# Fitting a minibinder to a DUF1330 domain-containing protein

The surface this binder covers is a helical stretch of the target and the strands beside it. Glycine, alanine and proline leave its middle low and largely nonpolar, while charged side chains stand around the rim. The target is a DUF1330 domain-containing protein from Pseudomonadota, and the 63-residue minibinder meets it with two helices and a short tail.

Target sequence: MTAYVIAHATIKDQDKLSEYGAIAGPSIKAAGGELVTAAKVSDVLAGSHDHGRCVIIRFEDAQSARDWYGSDAYQSALPIREQAMDAVFVIVEAPPK

Starting binder sequence: HLGDLSPKQREAFEIMARVVVRLLREARAEAAAAGEPVSDEEFRRVLEELLEYNYTWARLMFN

Co-folded model of the target and the binder:
Amino acid sequence: MTAYVIAHATIKDQDKLSEYGAIAGPSIKAAGGELVTAAKVSDVLAGSHDHGRCVIIRFEDAQSARDWYGSDAYQSALPIREQAMDAVFVIVEAPPK
Amino acid sequence: HLGDLSPKQREAFEIMARVVVRLLREARAEAAAAGEPVSDEEFRRVLEELLEYNYTWARLMFN
């Protein structure tokens, strides 16, 4: 069952975001993931939502997404990520088609 | 293909490239010390692959 990591993020530091990306990007590929998009929130149509950036990463399944997040490669980027952004990361699973 | 990046995207790419080069050189030195030297050709091939990832990241994250 295809899974996605969705990150809702507020960028605090552009240079740290670049440093983070240099580590995070290869870690995603190594785990079989694909960066689908990194979009700006243009409008909040209902409810409230504070983050201006939405990142979507596709994985083969939820276990692959969990393995990526917990990988040494990705985890090494967390101190930089904390300087780069405030974010909420979730895993969602797409039902089979 | 770097010419397609905006100035902001290029700046981000350059920061990312410096990080990747540093990490790759460190890994190459470690491999050499362990008796498994990495050829110039293999080093360049891996570097090019990682820079393609940096390019994609720069395009999407700094639009």

All structures and binding effects here are computer predictions, with nothing measured in the laboratory. Each mutant is made from the parent sequence, meaning the best design so far, and is compared with it. Mutations are always in the binder, and only those that prove superior are carried forward.

## E49->I

E49, on the binder's second helix, forms a salt bridge with target K29. What happens when isoleucine removes the charge?

The mutant is about level with the parent sequence by the score. I49 has no lasting contact, and binder M16 and Y53 lose their packing against target G21 and G25, respectively. The salt bridge appears dispensable.

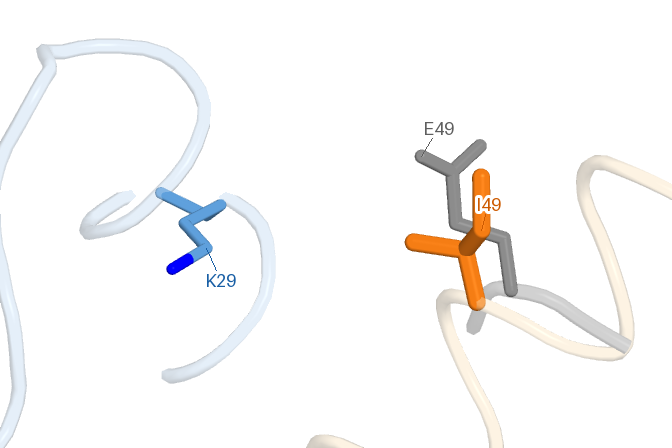
E49->I beside target K29, with the old side chain gray, the new one orange and the target residue blue. The close-ups each come from a single predicted structure, whose polar contacts are dashed; the text goes by what most predictions agree on, which may be fewer bonds.

## W57->Y

Binder W57 lies against target Y20, G21 and L35. How does the smaller ring of tyrosine compare?

By the score, the two are roughly equal, so W57 stays. Y57 keeps only the G21 contact, suggesting that tryptophan's extra reach adds little in this setting.

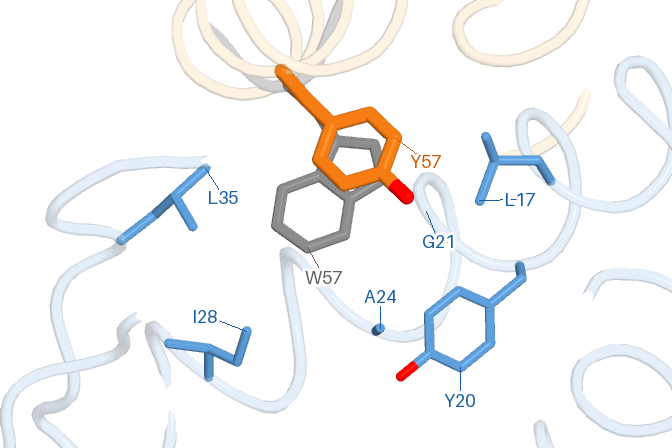
W57->Y among target residues including Y20, G21 and L35.

## A12->G

A12, on the binder's first helix, just grazes target S18. Does its methyl group matter?

The score is essentially unchanged. G12 also brushes S18, and although glycine generally makes helices less stable, no clear cost shows here.

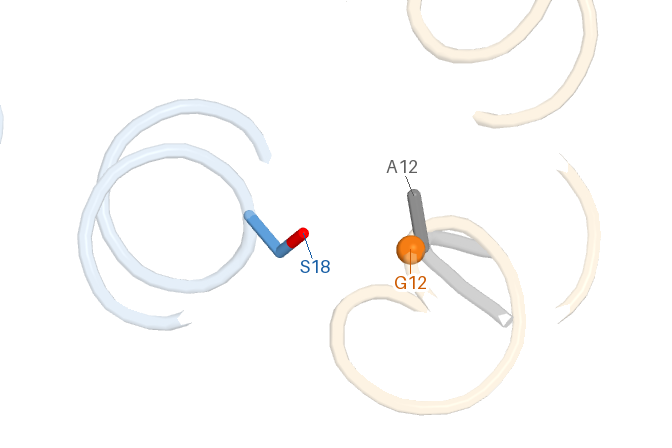
A12->G next to target S18.

## M61->Y

Binder M61 nestles against target L17, A38 and V55 and makes a backbone hydrogen bond to target R53. What does an aromatic side chain do here?

It is neither superior nor inferior by the score, and methionine remains. Y61 preserves all these contacts, while binder W57 adds target A24 and G25. The site seems to have room for a ring without rewarding it.

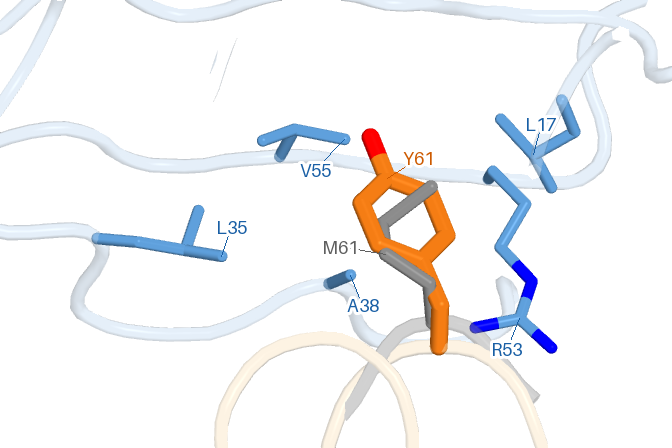
M61->Y with target L17, L35, A38, R53 and V55.

## Y53->I

Y53, on the binder's second helix, rests on target G25. What follows from trading its ring for a branched aliphatic group?

This mutant is far superior by the score and becomes the parent sequence. I53 touches target G25, P26 and K29. Its compact shape probably fits this turn of the target helix more closely than a flat ring does. The gain comes even though binder E49 loses its salt bridge with K29 and binder M16 its contact with G21.

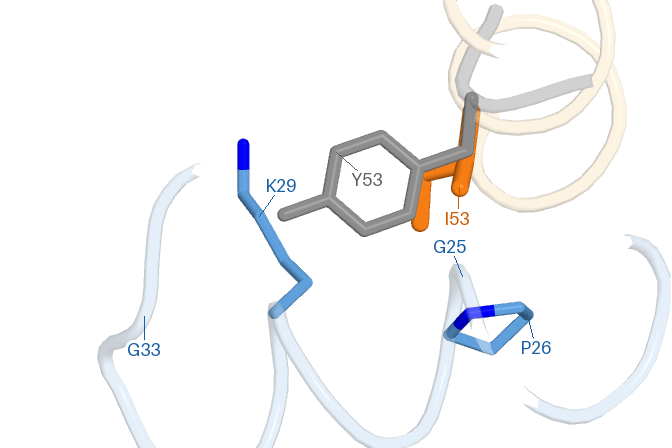
Y53->I facing target G25, P26, K29 and G33.

## I53->W

Binder I53 now spans target G25, P26 and K29. How does tryptophan, with much more nonpolar surface, fare in its place?

Tryptophan is inferior by the score. W53 meets target G21 and G25 but gives up P26 and K29, so where the side chain lands may count for more than its area.

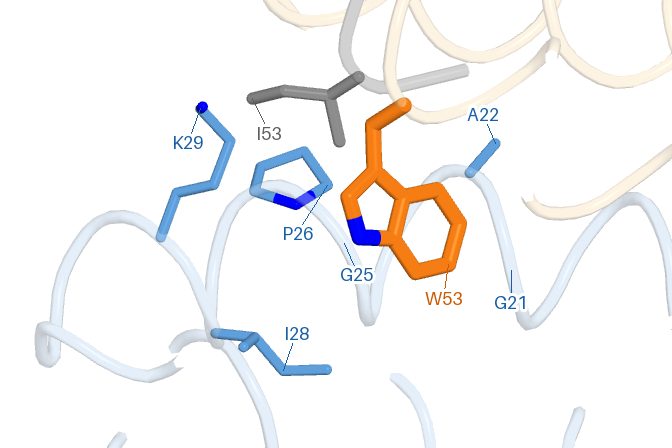
I53->W near target residues including G21, G25, P26 and K29.

## K8->N

Binder K8 makes only glancing contact with target Q14. Does a shorter, neutral side chain change anything?

The result is a near tie by the score. N8 finds no regular partner, and binder N63 loses its hydrogen bond to target R53. Neither interaction appears to contribute much.

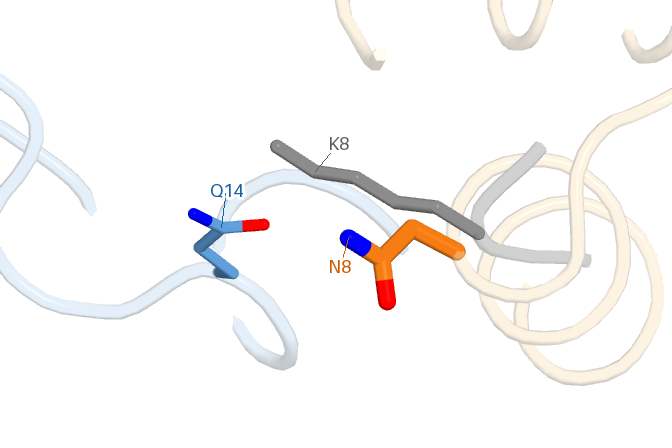
K8->N alongside target Q14.

## W57->Y

With isoleucine at binder position 53, W57 touches target G25 as well as Y20, G21 and L35. How does tyrosine compare in these surroundings?

Again the mutant is comparable by the score, and tryptophan is retained. Y57 contacts only G21, which binder M16 also regains. Either ring seems adequate, though these mutants cannot tell us whether a ring is required.

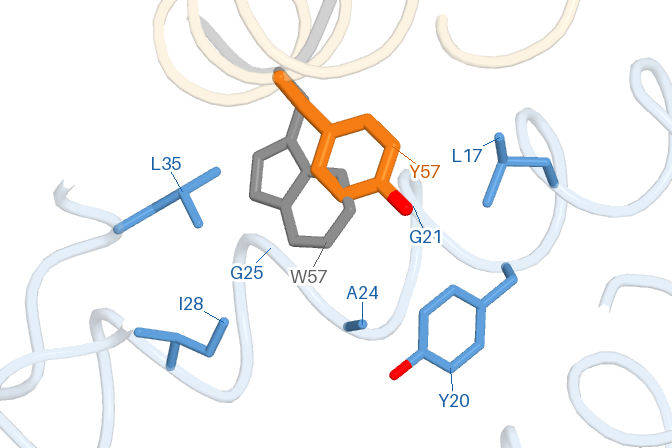
W57->Y with target residues including Y20, G21, G25 and L35.

## N63->R

N63, the binder's last residue, hydrogen-bonds to target R53. What is the effect of a long, positively charged arginine?

The score hardly moves. R63 hydrogen-bonds to the backbone of target A38 instead, and the chain end may be flexible enough to exchange one polar partner for another at little cost.

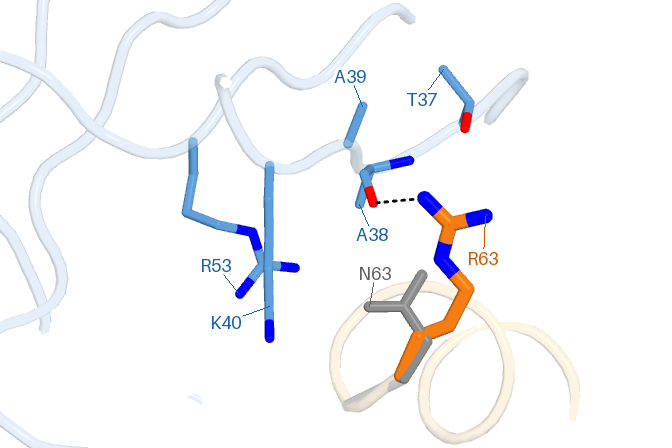
N63->R beside target T37, A38, A39, K40 and R53.

## M16->Q

M16, on the binder's first helix, lies across target S18 and A22. What comes of glutamine, which is similar in length but polar?

By the score, this mutant is inferior. Q16 reaches the same two residues, so the contacts alone do not explain the drop. One possibility is that its amide sheds water at the interface without gaining hydrogen bonds in return.

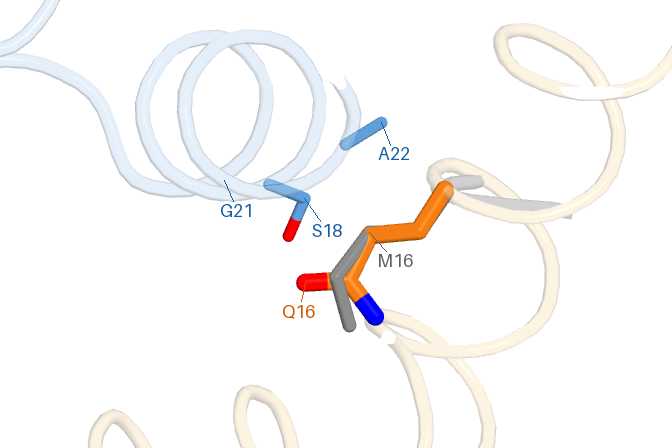
M16->Q opposite target S18, G21 and A22.

## N54->R

N54, on the binder's second helix, lightly brushes target A22. How does the design respond to arginine there?

The mutant is far inferior by the score. It cannot be placed reliably on the target, leaving no new contacts to interpret. Arginine may be too long, or too costly to bury, near the nonpolar middle of the site.

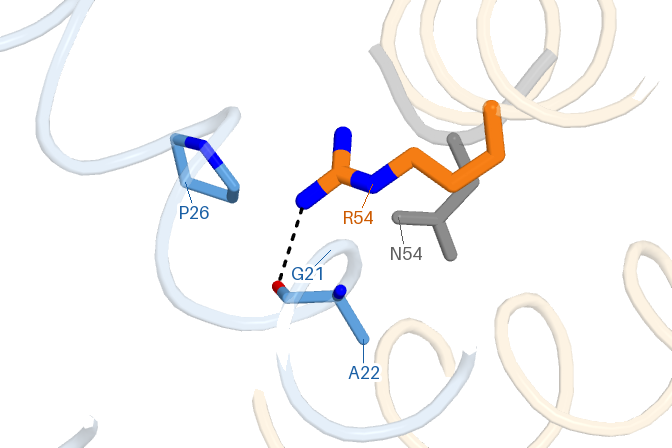
N54->R with target G21, A22 and P26.

## M16->V

Binder M16 reaches target S18 and A22 with a flexible, unbranched chain. What if it becomes valine, also nonpolar but short and branched?

Valine proves far inferior by the score, and the prediction settles on no trustworthy binding arrangement. Taken with the glutamine result, this suggests that the position needs both reach and nonpolar character. Valine's weaker preference for helices may also contribute.

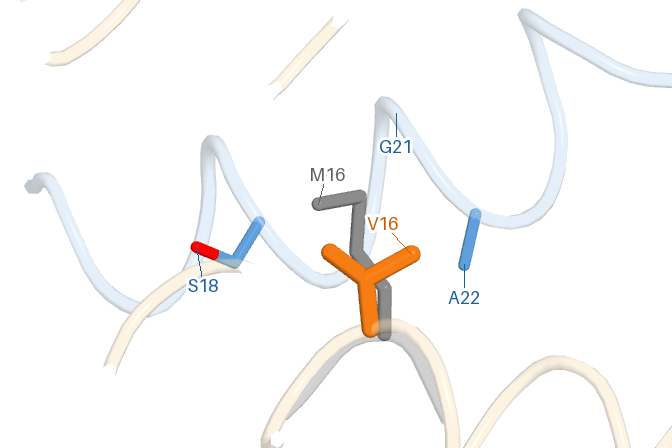
M16->V shown with target S18, G21 and A22.

## L50->T

Binder L50 leans on the ring of target P26. Does a smaller, partly polar threonine make a difference?

Mutant and parent sequence are about even by the score. T50 still meets P26, so this contact apparently does not require leucine's full bulk.

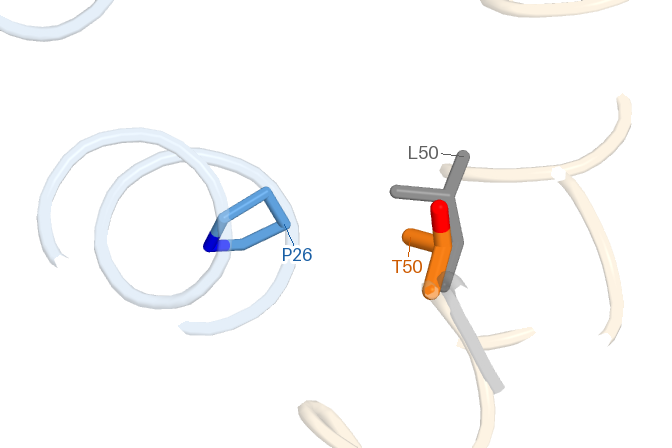
L50->T against target P26.

## I15->Y

I15, on the binder's first helix, sits against target D15 and S18. How does a large ring tipped with a hydroxyl suit these polar neighbours?

By the score, tyrosine is inferior by a wide margin. Y15 keeps S18 but exchanges D15 for target E19, while binder K8 and M16 pick up target Q14 and G21, respectively. The ring probably fits poorly in the space isoleucine filled, and the added contacts do not compensate.

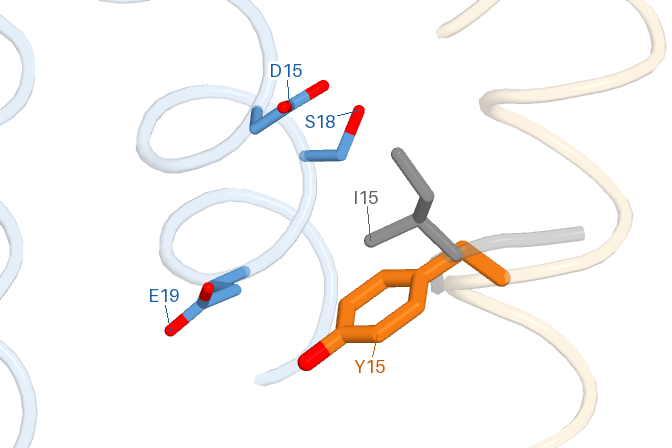
I15->Y near target D15, S18 and E19.

## L50->E

Binder L50 offers target P26 a purely nonpolar surface. What happens when glutamate brings a charge to that spot?

The mutant is on a par with the parent sequence by the score, so leucine stays. E50 maintains the P26 contact, plausibly through its methylene groups with the charge facing water. As with threonine, the result points to a tolerant edge position.

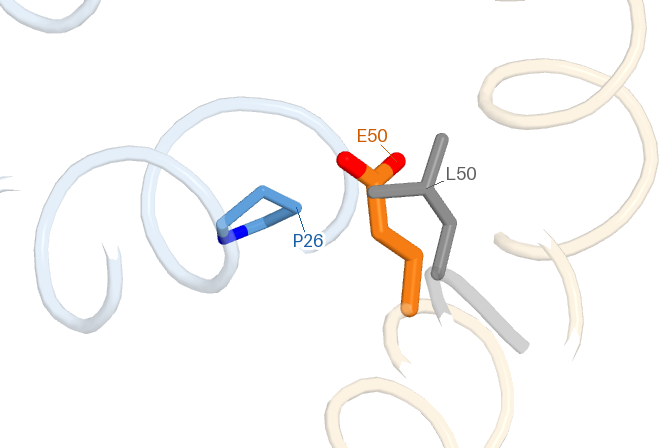
L50->E next to target P26.

## I53->F

Binder I53 covers target G25, P26 and K29. How does phenylalanine, a ring with no polar group, perform here?

It is far inferior by the score. F53 holds G25 but turns from P26 and K29 toward target I28 and L35. Elsewhere, binder I15 loses target D15 and binder M16 gains target G21. Tyrosine, tryptophan and phenylalanine all miss P26 and K29, which supports the idea that isoleucine's advantage lies in its shape.

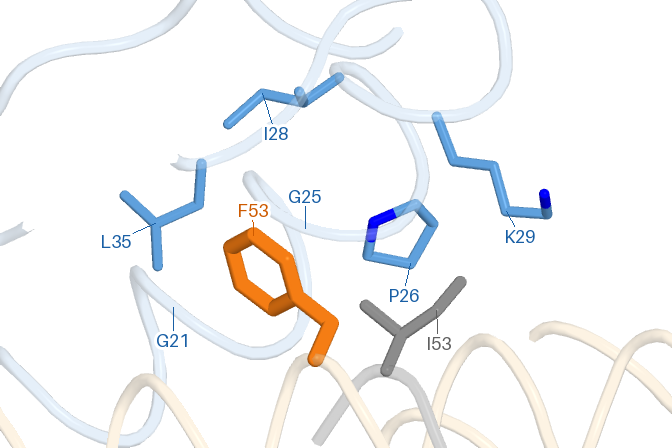
I53->F amid target residues including G25, P26, I28, K29 and L35.

## I15->T

Binder I15 contacts target D15 and S18. What results from threonine, which branches in the same way but is smaller and more polar?

The score marks this mutant as inferior. T15 retains S18 and lets go of D15, although binder M16 gains target G21. With tyrosine also disfavoured, a medium-sized nonpolar side chain seems the best match.

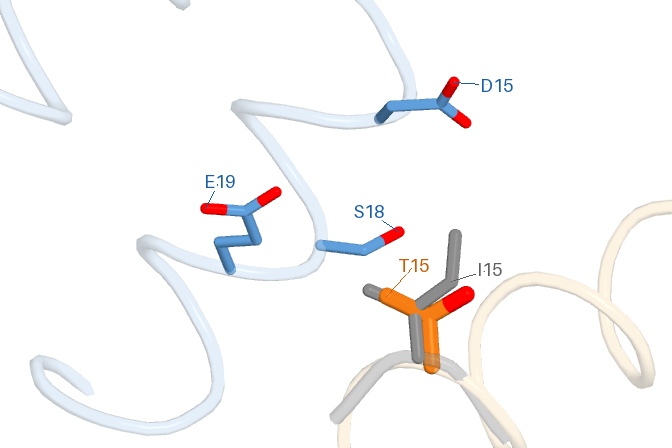
I15->T beside target D15, S18 and E19.

## V20->T

V20, on the binder's first helix, presses against target A22. What does replacing one of its methyl groups with a hydroxyl do?

The mutant is superior by the score, and T20 joins I53 in the parent sequence. Threonine only skims A22, while binder M16 gains target G21. That contact also appeared in level and inferior mutants, so the contacts do not account for the improvement. A hydroxyl may simply suit a partly exposed position.

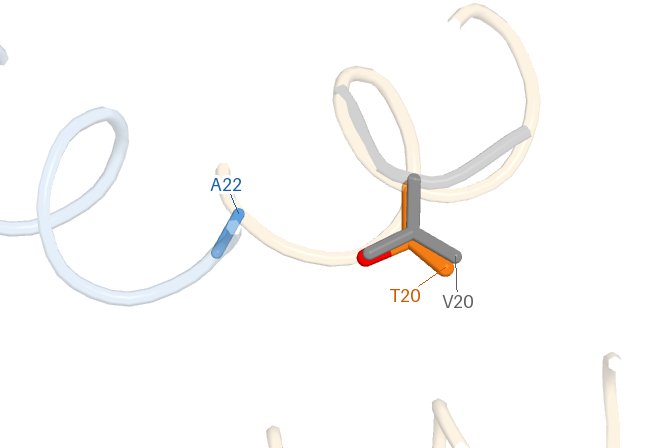
V20->T close to target A22.

## E11->R

E11, on the binder's first helix, lies near target D15, and both are negatively charged. What happens when the binder's charge is reversed?

Arginine is superior by the score and is carried forward. R11 forms a salt bridge with D15, so the gain probably comes from replacing a repulsion with an attraction.

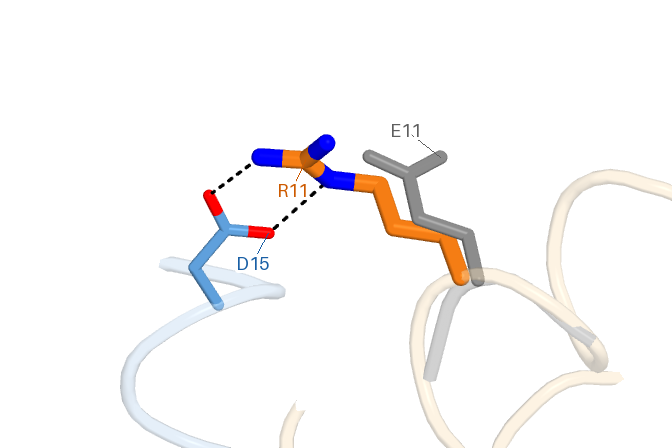
E11->R facing target D15.

## E11->R + V20->T + Y53->I

The best design overall combines these three mutations. It is far superior to the starting binder by the score, and its interface is predicted with confidence.

Final binder sequence: HLGDLSPKQRRAFEIMARVTVRLLREARAEAAAAGEPVSDEEFRRVLEELLEINYTWARLMFN

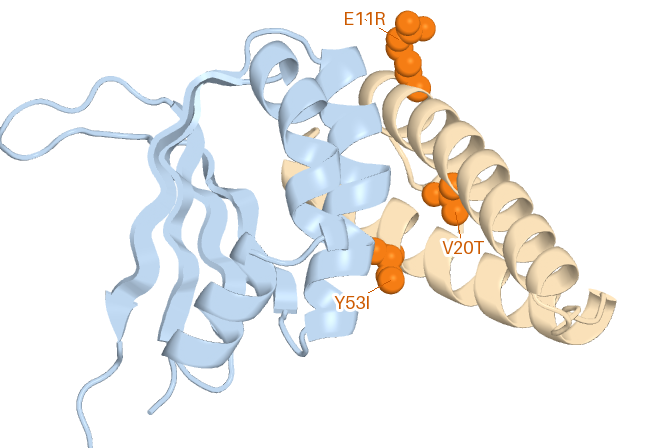
The whole final complex, with the target pale blue, the binder pale orange and the side chains of E11->R + V20->T + Y53->I as orange spheres.

## What this target wants from a binder

The predictions favour closely fitted nonpolar side chains along the target's helical stretch. Binder position 53 does best with a compact, branched isoleucine over target G25, P26 and K29. Position 16 favours long, flexible methionine across target S18, G21 and A22, and position 15 favours isoleucine against target D15 and S18. Around this core, the preferred choices are arginine at binder position 11, to pair with target D15, and threonine over valine at 20.

Binder W57, L60, M61 and F62 extend the modelled interface over target L17 and onto the strands, and tyrosine is tolerated at 57 or 61. Binder V19, L60 and F62 make contacts but were never varied, so their preferences are unknown. Positions 8, 12, 49, 50 and 63 accept the replacements tried with little effect.

The predictions argue against aromatic rings at binder position 53, a bulky ring or a small polar residue at 15, a polar or short branched residue at 16, and a negative charge at 11. They also disfavour arginine at 54, a reminder that a residue making little contact is not always free to change.